# A nanobody against a DUF6894 family protein

The surface that the nanobody covered on its target, a DUF6894 family protein from *Neorhizobium xiangyangii*, comprised a helix, the loop following it, and a short strand near the end of the chain. It was largely hydrophobic, with charged residues at its margins. All structures and binding effects described here were predicted by computation, not measured.

Target sequence: MLKYHFHIRGENGELDRDERGVEFETLDEAHAEAVRTAIEMVLARPAHFHDDERVFEITDPDGLVLREVPFKDVFRLE

Starting nanobody sequence: EVQLVESGGGLVQPGGSLRLSCTASGMTSPILQMGWYRQAPGNQRELAATITSGGNINYADSVKGRFTISRDKNTVYLQMNSLKPEDTAVYYCHLVLLGDDGLADVYWGQGTQVTVSS

Predicted starting complex, target first:
């Protein structure tokens, strides 16, 4: 189990930091959870899902960005 | 295979009401959201009303207070009151499923014409 932090970078470049973090066995598992959470967050807004500019930044405890998940990429492309 | 069956469109005078319904079937994945988008001639398709599986409801500002979305299992309803000529559009049923690979899959109905005219 490793700790990952799920920071959200917004439209203005502001970073909403996840200070607590969540433990997963692998980065792939952390990534899958970020994708699922991003879908839920997009669908909770009164806006078209194509218009969401937020991005998850998945980091280790030292702040190294391991993976990014743009909220707009969690919807299947044609 | 996923199918969306829409009904309830038509021609109505300003101030009138219509009720749309859409029934989804053939899903092998969980529903995340249902609702309607609309498209007037020459415009892009825009959100009108949506409801998530958790009950979160969204409306376009232009329809708030006049439209009411509700859901019963796999059927979503849109009650449209106090209709205006500006509401004239094709209304498309919108379904979002959680795909096998964890991404969201989006489906559209065939569209139902709503015309508000005196």
């Amino acid at each position: 189990m490793l700790k990952y932090h799920f920071h959200i970078r917004g439209e203005n470049g502001e970073l909403d930091r996840d200070e607590r973090g969540v433990e997963f066995e692998t980065l792939d598992e952390a990534h899958a959870e970020a994708v699922r959470t991003a879908i839920e967050m997009v669908l909770a807004r009164p806006a078209h899902f194509h218009d969401d500019e937020r991005v998850f930044e998945i980091t280790d405890p030292d702040g190294l960005v391991l993976r990014e998940v743009p909220f707009k990429d969690v919807f299947r492309l044609e | 295979e996923v199918q969306l069956v829409e009904s309830g469109g038509g021609l109505v005078q300003p101030g009138g009401s219509l009720r749309l319904s859409c029934t989804a079937s053939g899903m092998t994945s969980p529903i995340l959201q249902m609702g309607w988008y609309r498209q007037a001639p020459g415009n892009q398709r825009e959100l009108a009303a949506t409801i998530t599986s958790g009950g979160n409801i969204n409306y376009a500002d232009s329809v708030k207070g006049r439209f009411t979305i509700s859901r019963d299992k796999n059927t979503v309803y849109l009650q449209m009151n106090s209709l205006k000529p500006e509401d004239t559009a094709v209304y498309y049923c919108h379904l979002v499923l959680l795909g096998d690979d964890g991404l969201a899959d989006v489906y559209w109905g065939q569209g139902t014409q709503v015309t508000v005219s005196s």

Residues are numbered sequentially along each chain, without an antibody numbering scheme. Mutations always refer to the nanobody, and each trial was compared with the parent sequence, the best design up to that point.

## The helix end and the hydrophobic patch

Trial 1 introduced Q33R+N58H. Gln33 in CDR1 had rested on target Leu43, and Asn58 in CDR2 on target Pro46. Predicted binding was weaker. Arg33 touched both target residues and hydrogen-bonded to the Leu43 backbone, while His58 stayed on Pro46, so the contacts did not explain the loss.

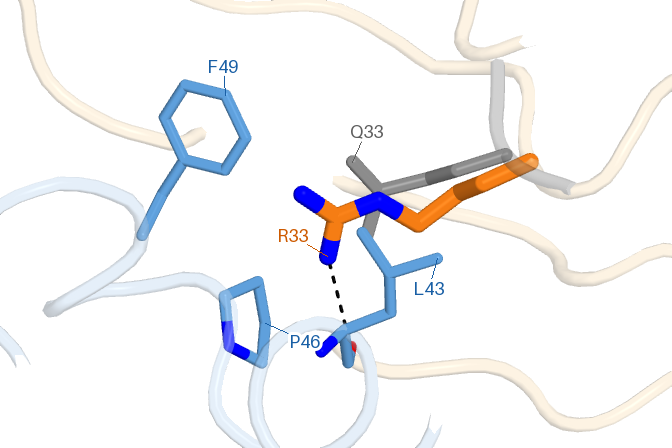
Q33R beside target Leu43, Pro46 and Phe49, with the old side chain gray, the new one orange and target residues blue. In every panel, a dashed line is a polar contact in that particular model; the text counts only contacts that most of the models share.

Trial 2 tested V96H+D105Y in CDR3. Val96 had grazed target Leu43 and Phe75, and Asp105 had formed a salt bridge with target Arg76. The pair was predicted to be deleterious. His96 reached target Leu43, Phe49 and Phe75, and Tyr105 lay against Arg76 and Glu78, but both Asp105 and Asp101 of the nanobody lost their bridges to Arg76. Extra packing may not have repaid the lost charge pairing.

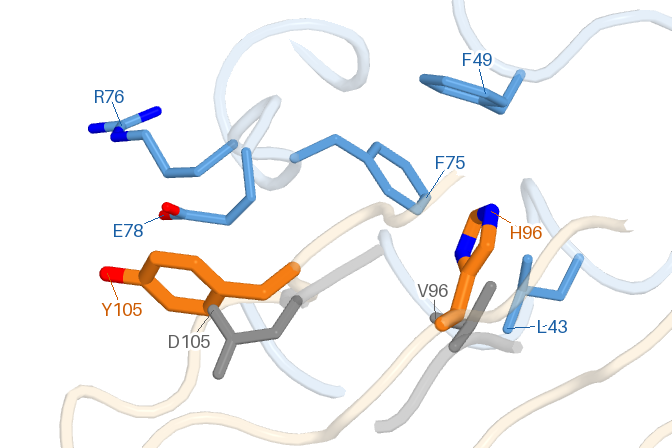
V96H+D105Y with target Leu43, Phe49, Phe75, Arg76 and Glu78.

Trial 3 combined N56K+V96I. Asn56 in CDR2 had no persistent target contact, and Val96 only brushed target Leu43 and Phe75. The modelled interface improved, and this design became the parent sequence. Ile96 packed against Phe75, while Lys56 merely skimmed target Ala44. Nanobody His94 also met target Phe49, and Val106 gained a backbone hydrogen bond to target Arg76. Isoleucine's extra carbon plausibly filled hydrophobic space, although neither mutation was tested alone.

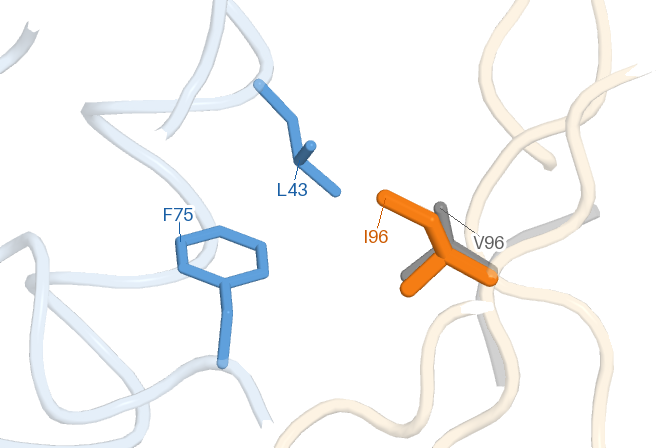
V96I with target Leu43 and Phe75.

Trial 4 paired Q33G+N58H. Gln33 had leaned on target Leu43, while Asn58 now hydrogen-bonded to the backbone of target Leu43 and Arg45 and touched Pro46. Predicted binding was much weaker. Gly33 made no lasting contact, His58 kept only Pro46, and nanobody Val106 lost its backbone bond to target Arg76. The damage thus appeared to spread beyond the mutated sites.

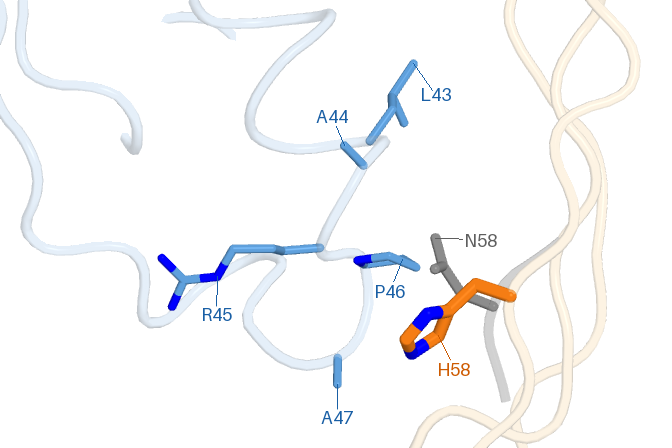
N58H with the target segment from Leu43 to Ala47.

## CDR3 between helix and strand

Trial 5 made L32G+L98I, replacing leucines that had lightly touched the target helix, Leu32 at Ile39 and Leu43, and Leu98 at Arg36. The change was computed to be highly unfavorable. No reliable pose emerged, leaving no contacts to interpret. Either leucine may have supported the nanobody's own loops.

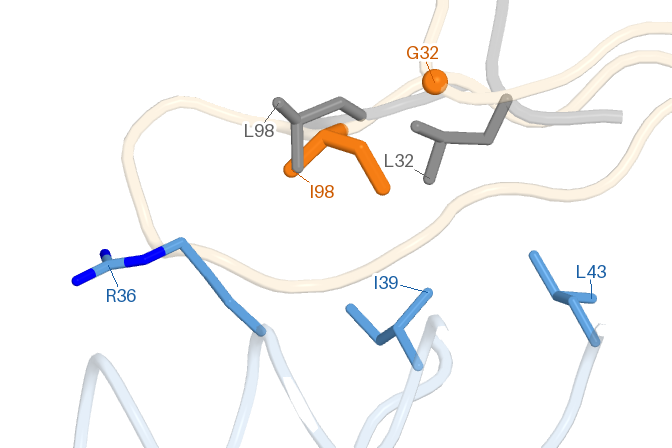
L32G+L98I near target Arg36, Ile39 and Leu43.

In trial 6, L98W+A104Q altered that same marginal leucine and an alanine that sat against target Ile39 and Phe75, with its backbone hydrogen-bonded to Val74 and Arg76. The modelled interface deteriorated sharply, and the nanobody could not be placed with confidence. Glutamine may have been too large for the alanine's niche, though the bulky tryptophan could also have interfered.

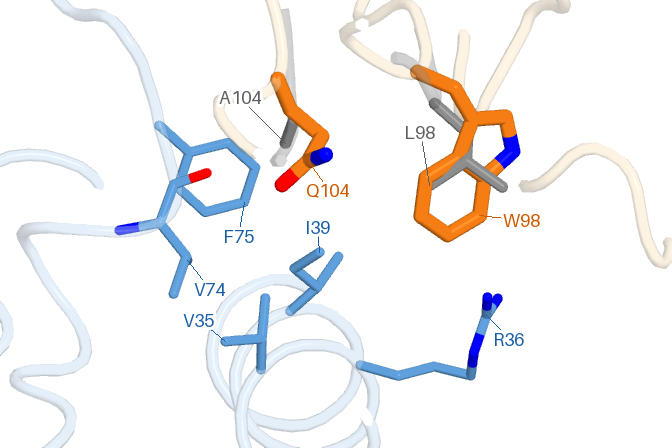
L98W+A104Q with target Val35, Arg36, Ile39, Val74 and Phe75.

Trial 7 examined G99I+Y107F. Gly99 had just reached target Arg76, and Tyr107 had lain against target Glu78. The mutations were predicted to be strongly deleterious. The binding geometry became uncertain, perhaps because isoleucine restricted a turn that glycine allowed, although loss of the tyrosine hydroxyl could have contributed.

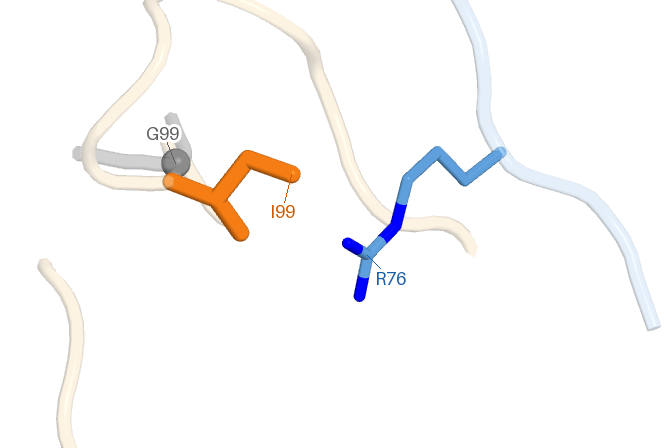
G99I near target Arg76.

Trial 8 introduced D105N+V106L. Asp105 had paired with target Arg76, while Val106 contacted target Phe49, Phe75 and Leu77 and made backbone hydrogen bonds to Arg76 and Glu78. The modelled interaction became far weaker. Neutral Asn105 scarcely reached Arg76, Leu106 retained only Phe49, and nanobody His94 lost that ring. Valine favors extended backbones, so its replacement may have loosened the strand pairing just as the salt bridge disappeared.

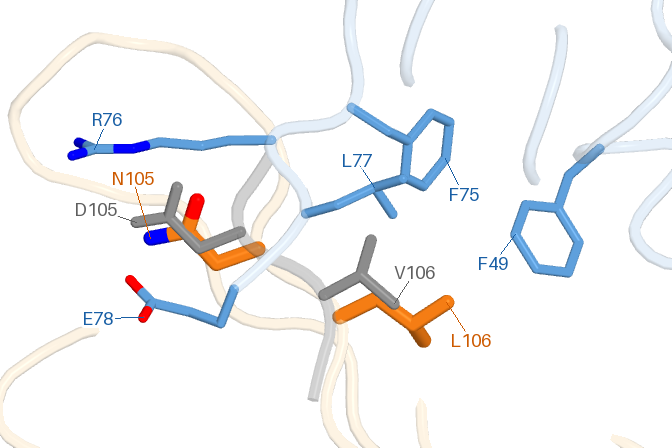
D105N+V106L with target Phe49 and the segment from Phe75 to Glu78.

Trial 9 substituted G99Y+L103Y, where the glycine had grazed target Arg76 and the leucine had covered Val74 and Arg76. Predicted binding was considerably weaker, and no dependable pose was found. As in trial 7, a large side chain at position 99 might have distorted the loop, but its effect was not isolated.

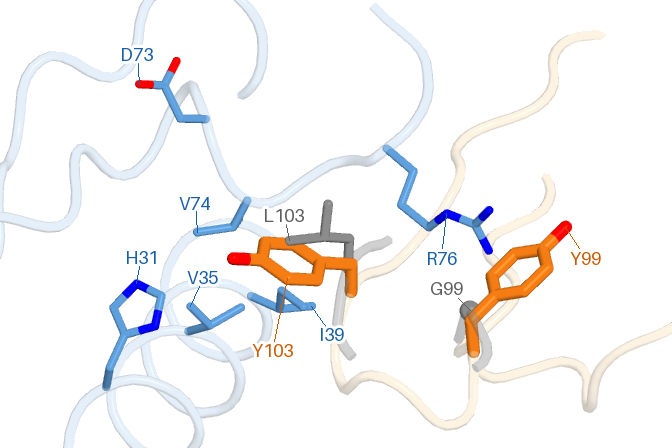
G99Y+L103Y near target residues including Ile39, Val74 and Arg76.

Trial 10 tested D105T alone, replacing the aspartate that bridged to target Arg76. It was computed to be unfavorable. Thr105 hydrogen-bonded to Arg76 and touched target Glu78, but a neutral hydroxyl apparently could not substitute for the carboxylate. This agreed with the tyrosine and asparagine variants, which also lacked the charge.

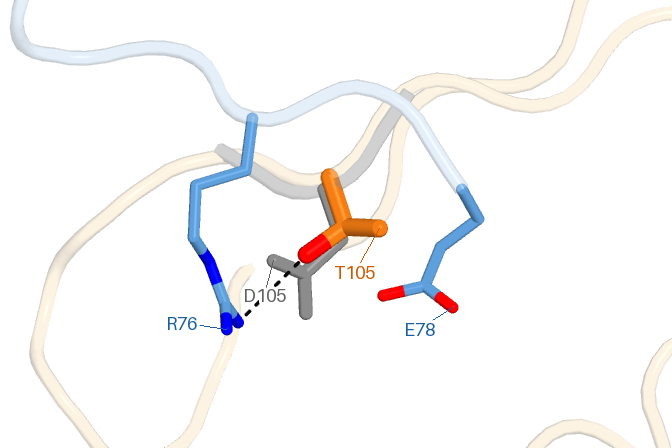
D105T with target Arg76 and Glu78.

## The rim around target Leu43 and Pro46

Trial 11 isolated Q33G, removing the side chain that rested on target Leu43. The modelled interaction became weaker. Gly33 had no stable contact, suggesting that the glutamine's methylene groups had usefully covered the leucine.

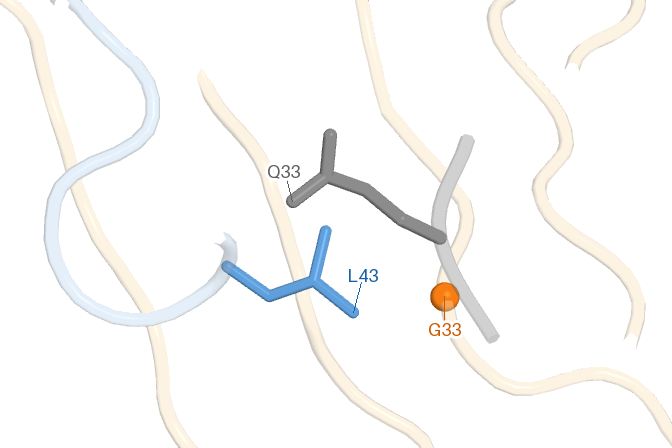
Q33G beside target Leu43.

Trial 12 isolated N58H. The asparagine had bonded to the backbone of target Leu43 and Arg45 and touched Pro46. The mutation was predicted to be beneficial and was carried into the parent sequence. His58 hydrogen-bonded to the target Ala44 backbone and packed against Ala44 and Pro46, while nanobody Arg45 gained contact with target His50. The imidazole probably suited this rim by combining a polar group with a flat packing surface. Its backbone bond had been absent in trials 1 and 4, so its value seemed to depend on retaining Gln33.

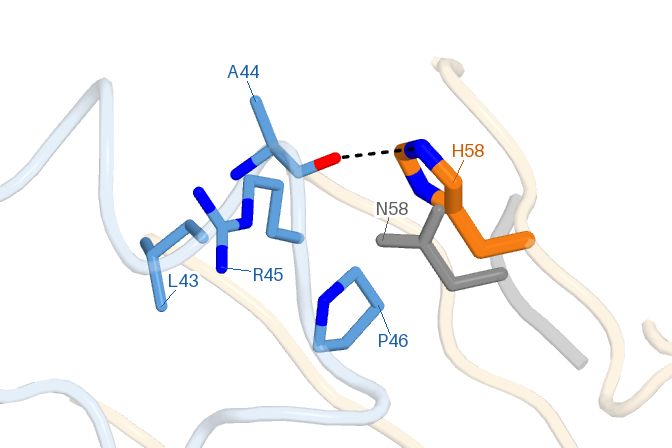
N58H with target Leu43, Ala44, Arg45 and Pro46.

Trial 13 made H58K, exchanging the ring that lay on target Ala44 and Pro46 for a flexible, charged chain. The modelled interface deteriorated markedly. Lys58 found no steady partner, and framework Tyr37 of the nanobody lost its hold on target Pro46, Phe49 and His50. Position 58 therefore seemed to help seat the neighboring framework.

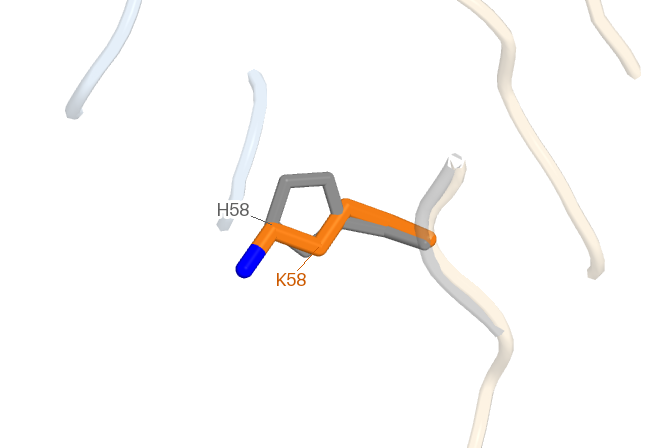
H58K, with the old nanobody overlaid on the new pose and no target residue near enough to be drawn.

## The tip and base of CDR3

Trial 14 combined G102E+Y107R. Gly102 had skimmed target Val35 and Ile39, and Tyr107 had contacted target Glu78. The pair was computed to be very unfavorable, and no trustworthy pose resulted. Although arginine might have complemented Glu78, placing glutamate beside a hydrophobic helix face or removing the aromatic ring may have cost more.

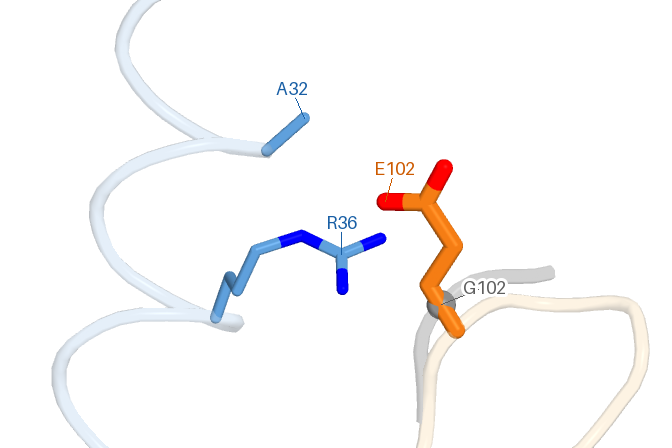
G102E near target Ala32 and Arg36.

Trial 15 tested D101P+L103M. Asp101 had formed a salt bridge with target Arg76, and Leu103 had packed against Val74 and Arg76. Predicted binding was much weaker. Pro101 had no sustained contact, Met103 kept only Arg76, and nanobody Arg45 parted from target His50. Lost charge pairing, reduced packing and proline's backbone constraint were all plausible causes.

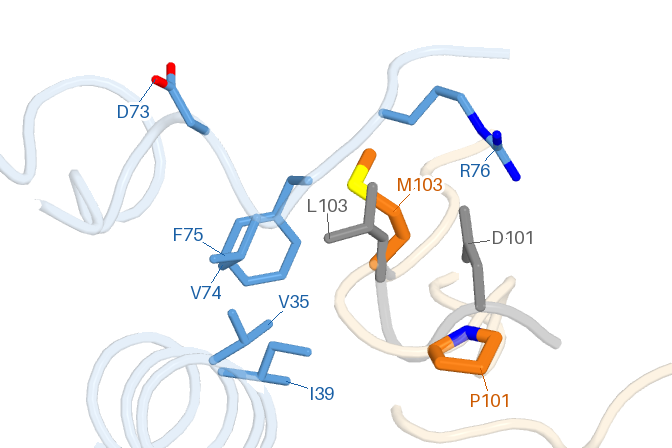
D101P+L103M with target Val35, Ile39 and the segment from Asp73 to Arg76.

Trial 16 introduced I96M+Y107K. Ile96 had sat against target Phe49 and Phe75, and Tyr107 against target Glu78. The combination was predicted to be strongly deleterious. Met96 traded Phe49 for Leu43, Lys107 failed to engage Glu78, and nanobody Tyr37 and Arg45 lost target His50. Both flexible replacements may have fitted less well than the original side chains.

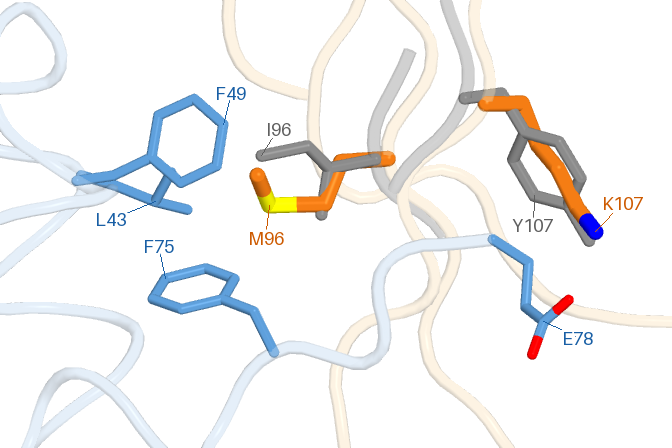
I96M+Y107K with target Leu43, Phe49, Phe75 and Glu78.

## The assembled interface

The best design, from trial 12, carried N56K+V96I+N58H. Its interface was modelled with confidence, and its predicted binding was much stronger than that of the starting nanobody.

Final nanobody sequence: EVQLVESGGGLVQPGGSLRLSCTASGMTSPILQMGWYRQAPGNQRELAATITSGGKIHYADSVKGRFTISRDKNTVYLQMNSLKPEDTAVYYCHLILLGDDGLADVYWGQGTQVTVSS

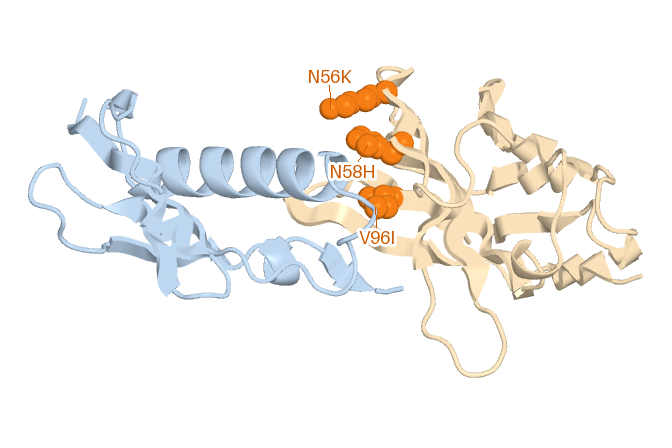
The final complex, with the target pale blue, the nanobody pale orange and side chains that differ from the start as orange spheres.

The predictions favored a CDR3 whose backbone paired with target Val74, Arg76 and Glu78 through a small Ala104 and a β-branched Val106. Compact hydrophobic side chains, Ile96 and Val106, suited target Phe49 and Phe75, with Leu103 covering Val74. Target Arg76 called for acidic partners at nanobody positions 101 and 105, a preference isolated only at 105. At the rim, the predictions favored Gln33 on target Leu43 and His58 on Ala44 and Pro46, while nanobody Tyr37 and Trp108 met target Phe49 and His50.

The clearest changes to avoid were glycine at 33, lysine at 58 and loss of the charge at 105. Paired mutations also argued, less directly, against replacing Leu32, Leu98, Tyr107 or the CDR3 glycines at 99 and 102, even where their contact with the target was slight.